# A minibinder for the MoaB/Mog domain-containing protein of Collinsella

The starting design is a 67-residue minibinder that lays three helices against a MoaB/Mog domain-containing protein from Collinsella. All structures and binding outcomes here are computed rather than measured.

Target sequence, possibly one domain of the protein: MDISFAVITCSDTRDLTRDEAGAALKRLVLEAGWSVASHVVVKDEQEQIALAIVDACDQVDADIVITCGGTGLSLRDVTPEATRSVCDRDVPGIAEAMRAYSMTKTRRAMLSRAVCMQRGRHLVINFPGSTKAALECWEGISDQLEHACKMTAGCGH

Starting binder: SEDEELEAGIEKFKAAFEEFRAQAEAEGRDADEERTRFFEQFEEAMTEEEREVFREAAEARERRQRQ

Here is the predicted structure of the unmutated complex.
């Protein structure tokens, strides 16, 4: 099945031309045989992130929305809070699996506040902002994404 | 209610973004760059008061979901 992704980079410092992690995630999506419907960069501001998620779900209509950045302990790191403010249902197992897999690479993974939630049929997944960490998170959960989308297609009525 | 305020803010955002995007499309600009540019100009798309109302409603919903 084709799966469409939206990528939202949450960063005070990156822009579209300097988003190595976002570009790497887009490449992995395409290598899996899936499509990328949009890629944006927003500041680490809760309102911007929340509205970018809404745009990706409601207007871009992507199947999966990946945020990139804003999941650490800095007071500027607000991506989990933004995600919760505009999503409906928690999907704790995906975020738990990402942290568990990342713990095999670095114990710093325990400091991640990343969440995964649903907004209607759309799956929203928080990824870390560094390229290496983001690629490792993808490796940890990408084999479940097609099945997750099949399940949401059956529930989207 | 807080949910009604959140949805009203979302609808206002969508209307403002739709107008912004339509102009960018007419000028042949890249959609990803235009979406990013719109979010950078977020203050100009909504008043500070409108953004504050949306933020407070979003934070209230977030707190409810954590409980």
């Amino acid at each position: 099945m084709d799966i469409s992704f939206a990528v939202i980079t949450c960063s005070d410092t990156r822009d579209l031309t300097r988003d190595e992690a976002g570009a790497a995630l887009k490449r992995l999506v395409l290598e899996a045989g899936w499509s990328v419907a949009s890629h944006v960069v927003v500041k680490d501001e809760q309102e911007q992130i929340a509205l970018a998620i809404v745009d990706a779900c409601d207007q871009v209509d992507a199947d999966i929305v990946i945020t990139c950045g804003g999941t650490g302990l800095s007071l500027r790191d607000v991506t989990p809070e933004a995600t919760r403010s505009v999503c409906d249902r928690d999907v704790p197992g995906i975020a738990e699996a990402m942290r568990a897999y990342s713990m095999t690479k670095t114990r710093r993974a325990m400091l991640s506040r990343a969440v995964c939630m649903q907004r209607g049929r759309h799956l929203v997944i928080n990824f870390p902002g560094s390229t290496k960490a983001a690629l490792e998170c993808w490796e940890g959960i990408s084999d479940q994404l097609e099945h997750a989308c099949k399940m949401t297609a059956g529930c989207g009525h | 209610s807080e949910d009604e305020e959140l949805e009203a803010g979302i609808e206002k955002f969508k209307a403002a973004f739709e107008e912004f995007r339509a102009q960018a499309e007419a000028e042949g600009r890249d959609a990803d760059e235009e979406r990013t540019r719109f979010f950078e100009q977020f203050e100009e798309a909504m008043t500070e008061e409108e953004r504050e109302v949306f933020r407070e409603a979003a934070e209230a919903r977030e707190r409810r979901q954590r409980q």

Binder helix 1 rests on the target helix that carries Leu51, Val54 and Asp55. Helix 2 spans that helix and the target strand from Ser38 to Val42. Helix 3 runs from target Glu47 to the stretch between Glu81 and Asp88. Each design is made from, and compared with, the parent sequence, meaning the best one so far.

## The helix 3 tip and the target strand

Swapping in Q65R is predicted to make a much stronger binder. Binder Gln65 hydrogen bonds to the backbone of target Cys87, and arginine keeps that bond while adding a salt bridge to target Asp88. The new charge pair probably explains the gain, which comes despite lost contacts at binder Phe17 and Asp32. Q65R enters the parent sequence.

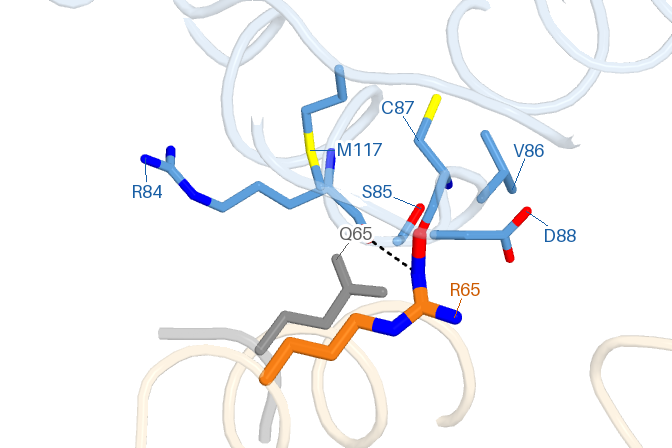
Q65R beside target Arg84, Cys87 and Asp88, with the old side chain gray, the new one orange and target residues blue. These views use one predicted model apiece and draw its polar contacts as dashes; the text counts only contacts that most of the models share.

Predicted binding with T36M+A58E worsens sharply. Binder Met36 lies against target Leu16, Val40 and Val41 but lacks threonine's hydrogen bond to the Val41 backbone. Binder Ala58 only grazes target Gln46 and Ser85, whereas Glu58 reaches Glu81, Arg84 and Ser85. The lost bond or the acid placed near Glu81 could be responsible, and neither mutation is kept.

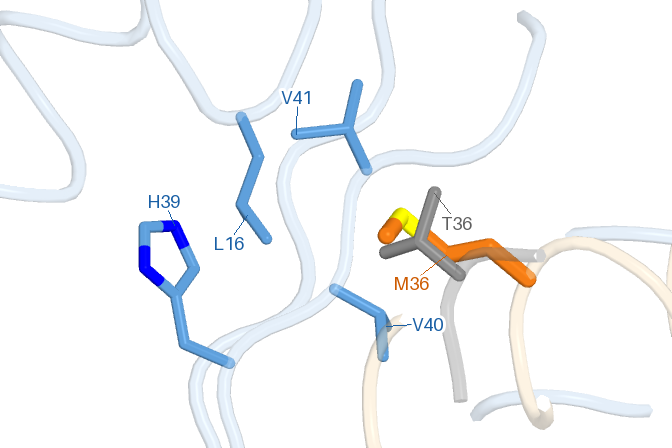
T36M beside target Leu16, Val40 and Val41.

For A58L alone, the computed binding outlook is negative. Leucine reaches target Glu47, Ala50 and Ser85, covering more surface than alanine, while binder Lys14 loses touch with target Gln59. These contacts do not clearly explain the decline, and the parent sequence stands.

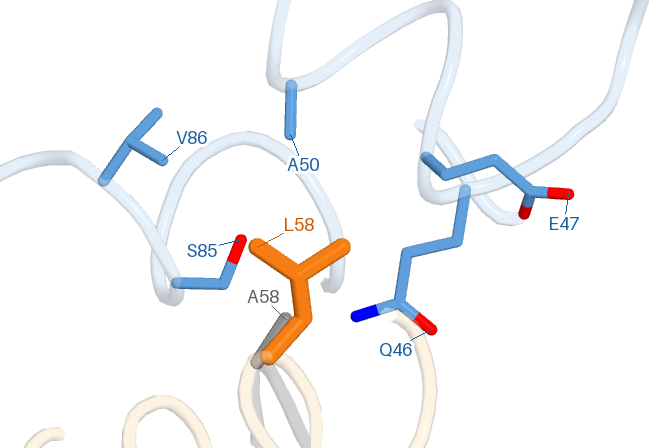
A58L beside target Glu47, Ala50 and Ser85.

## The central patch and its rim

The expected change in binding for F39G is a large decrease. Binder Phe39 sits among target Val40, Val42, Leu51, Ala52 and Asp55, while glycine merely brushes Gln48. Binder Phe38 takes over part of the vacated surface, but Thr36 loses its bond to the target backbone. Removing a central ring, together with glycine's poor helix propensity, likely accounts for the loss.

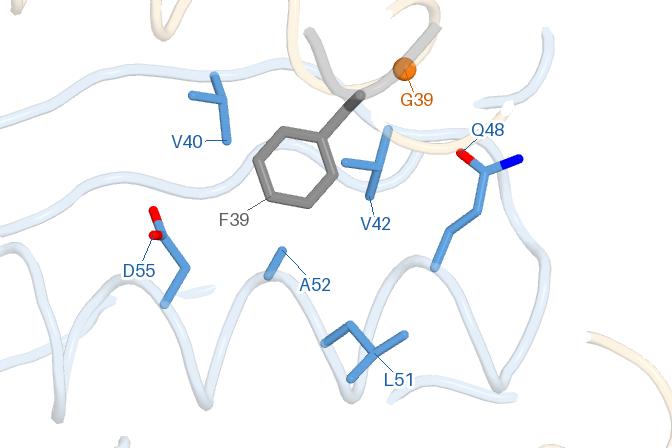
F39G with target Val40, Val42, Leu51, Ala52 and Asp55.

R55L+A58E seems to hurt predicted binding badly. The parent sequence has a salt bridge from binder Arg55 to target Glu47, which leucine cannot form, and Glu58 adds negative charge to an already acidic neighborhood. This design cannot be placed reliably on the target, so the electrostatic explanation is tentative and neither mutation can be singled out.

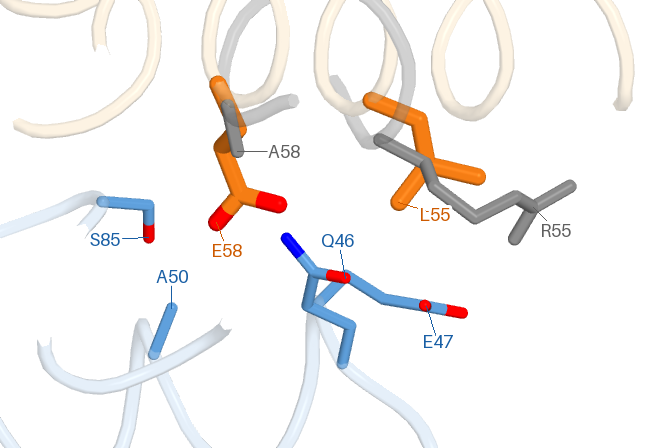
R55L+A58E with target Gln46, Glu47, Ala50 and Ser85.

Introducing F54L is expected to leave a much weaker binder. Binder Phe54 rests on target Glu47 and Leu51, but leucine finds no consistent contact. Being hydrophobic is apparently not enough here, and the reach of the ring seems to matter.

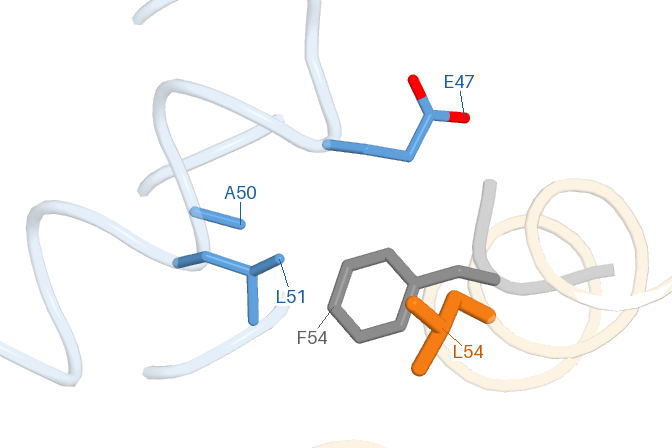
F54L beside target Glu47, Ala50 and Leu51.

Modelled binding with I10L falls steeply. Both side chains touch target Val54, so the direct contact does not explain it. Elsewhere, binder Lys14 leaves target Gln59 and binder Glu62 leaves target Ser85, which may mean that isoleucine's shape helps seat the binder.

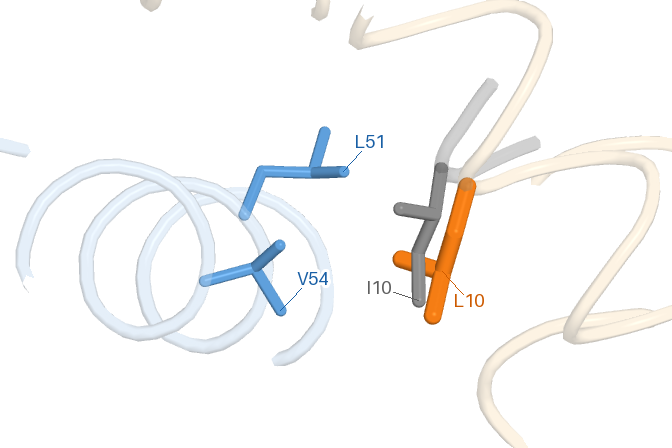
I10L beside target Leu51 and Val54.

The predicted outlook for R61A is unfavorable. Binder Arg61 leans on target Ser85, whereas alanine scarcely reaches Arg84 or Ser85. Neighboring binder Glu62 also stops packing against those two residues, suggesting that the long side chain supports this end of the interface.

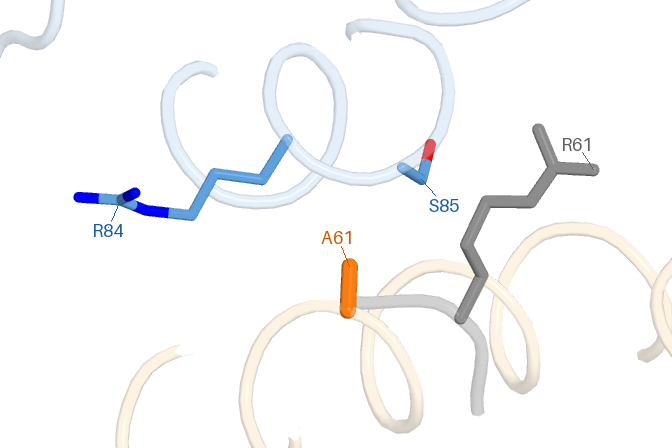
R61A beside target Arg84 and Ser85.

## Around target Asp55 and Leu51

For F17H, the computed change in binding is a decrease. Binder Phe17 only skims target Gln59, while histidine packs against it and hydrogen bonds to target Asp55. Binder Lys14 gives up its own Gln59 contact. The new bond may not repay the cost of taking a polar ring out of water at this site.

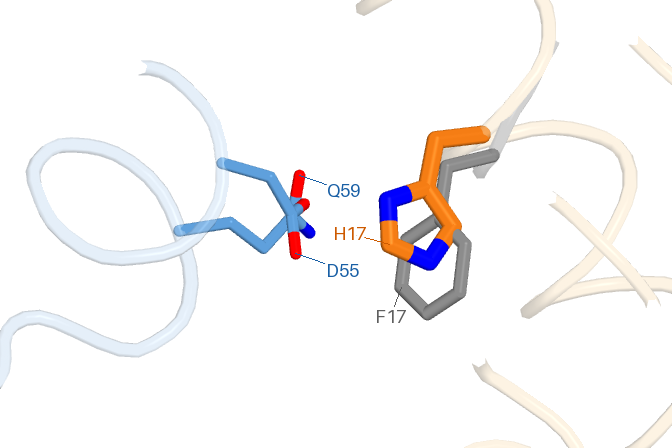
F17H beside target Asp55 and Gln59.

R35F appears very damaging to modelled binding. Binder Arg35 lies along target Val40 and Val60 and forms a salt bridge with Asp55. Phenylalanine instead contacts target Val40, Val42 and Ala52, and the binder shifts. Although binder Arg21 now pairs with Asp55, binder Phe39 loses Ala52 and Asp55, so Arg35 probably helps position helix 2.

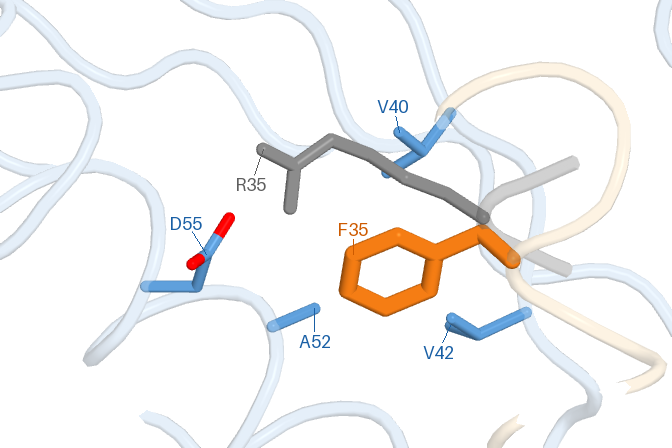
R35F with target Val40, Val42, Ala52 and Asp55, the old binder overlaid on the new pose.

Substituting F13R is predicted to weaken the binder greatly. Binder Phe13 covers target Leu51 and Asp55, and with arginine no dependable binding arrangement emerges. Despite the nearby acid, a charged group is probably a poor cover for Leu51.

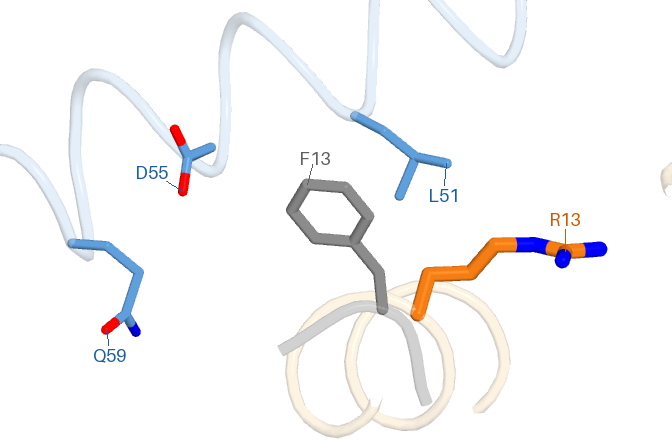
F13R with target Leu51, Asp55 and Gln59.

Computed binding with F13Q+F54H deteriorates severely, again leaving the binder's placement uncertain. Both original phenylalanines contact target Leu51, so making them polar together plausibly strips away much of its hydrophobic cover. Their separate shares are unknown, and the parent sequence still carries only Q65R.

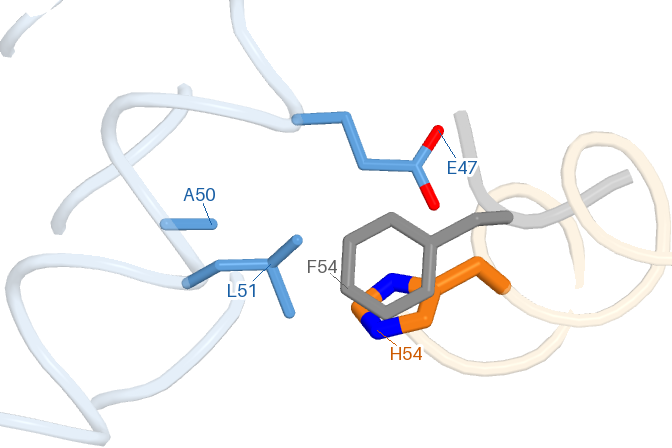
F54H with target Glu47, Ala50 and Leu51.

For F39H, the predicted binding outlook is positive. Binder His39 keeps phenylalanine's contacts with target Val40, Val42, Ala52 and Asp55, gives up Leu51, and adds a hydrogen bond to Asp55. Unlike glycine it still fills the site, and its polar ring seems to suit the boundary between valines and an acid. F39H joins the parent sequence.

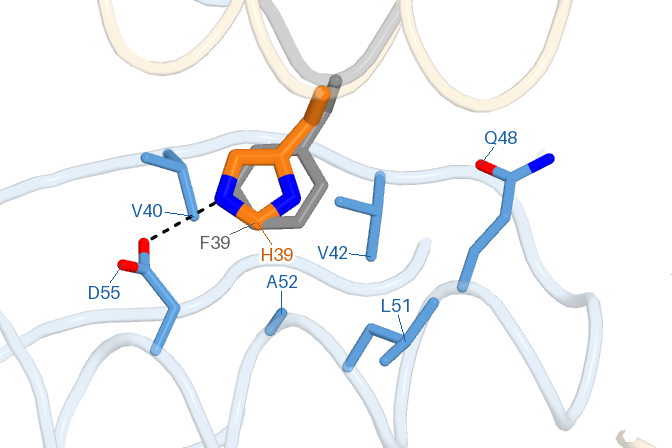
F39H among target Val40, Val42, Ala52 and Asp55.

The expected change in binding for F13M is essentially none. Methionine retains the contacts of binder Phe13 with target Leu51 and Asp55 and adds Val54. This suggests that the position needs nonpolar bulk more than an aromatic ring. The parent sequence keeps Phe13.

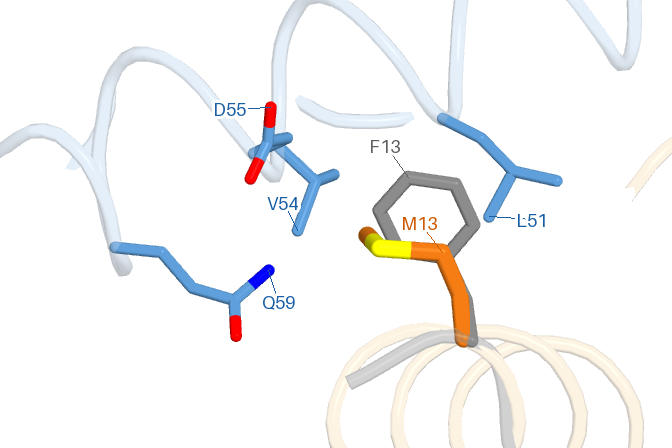
F13M beside target Leu51, Val54 and Asp55.

## The Glu47 flank and the strand edge

E43M+A58L seems to help predicted binding. Binder Glu43 touches target Glu47 and Gln48, bringing two acids close together, while methionine keeps only the Gln48 contact. Binder Leu58 packs against target Gln46, Glu47, Ala50 and Ser85, where alanine makes little contact. Charge relief and added packing may both contribute. A58L alone is unfavorable in an earlier parent sequence and E43M is untested alone, so neither can take the credit. Both are carried forward.

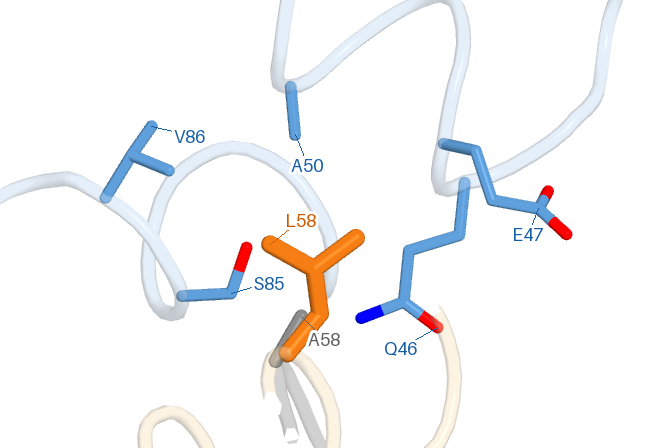
A58L among target Gln46, Glu47, Ala50 and Ser85.

Swapping in R51L+R55Y is predicted to leave an about equally good binder. Leucine at binder position 51 still touches target Glu47, while binder Tyr55 trades arginine's Glu47 salt bridge for contact with target Gln46. That bridge therefore looks dispensable in this setting. The mutations are not kept.

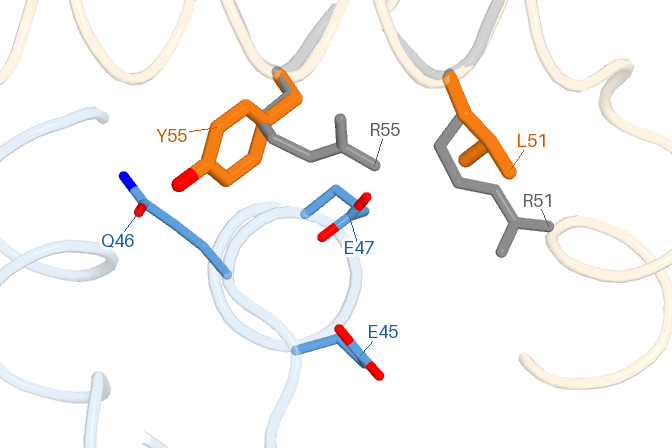
R51L+R55Y beside target Glu45, Gln46 and Glu47.

Modelled binding with T36S holds steady. Serine preserves the hydrogen bond from binder Thr36 to the target Val41 backbone and also touches target Leu16 and Val40. The shared hydroxyl is probably what matters, and threonine stays.

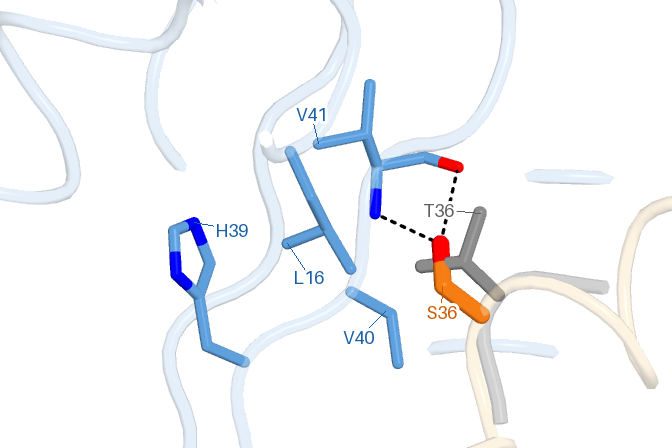
T36S beside target Leu16, Val40 and Val41.

## The whole interface

The best design overall is F39H+E43M+A58L+Q65R. It is predicted to bind far better than the starting design, and its interface is modelled with confidence.

Final binder: SEDEELEAGIEKFKAAFEEFRAQAEAEGRDADEERTRFHEQFMEAMTEEEREVFREALEARERRRRQ

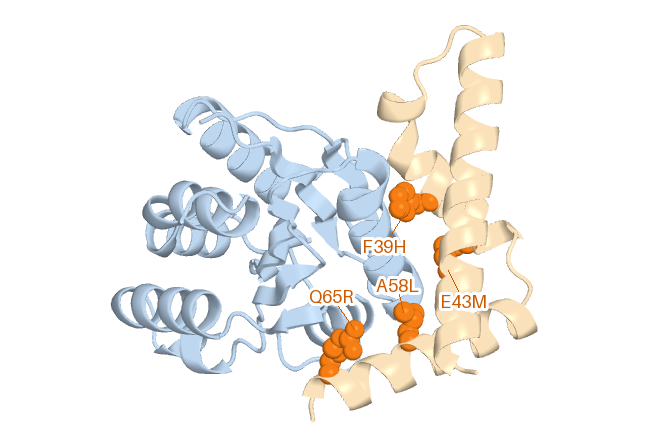
The final complex, with the target pale blue, the binder pale orange and side chains that differ from the start as orange spheres.

The predictions favor a closely fitted nonpolar center over target Leu51 and Val54: isoleucine at binder position 10, phenylalanine or methionine at 13, and phenylalanine at 54. Beside it, they favor binder Arg35 and His39, which each combine packing on the target strand with a polar link to target Asp55.

Toward the edges, they favor a small hydroxyl side chain at binder position 36 for the target Val41 backbone, binder Arg61 against target Ser85, and binder Arg65 paired with target Asp88. Binder Met43 and Leu58 are favored as a pair in the design that already has His39, while positions 51 and 55 tolerate some change.

The predictions argue against emptying binder position 39, charging 13, putting leucine at 10 or 54, or replacing Arg35 with phenylalanine. Acids at 43 and 58 also look best avoided, though that evidence comes only from paired mutations. An extra contact or hydrogen bond, as with binder His17, is not by itself a reason to expect stronger binding.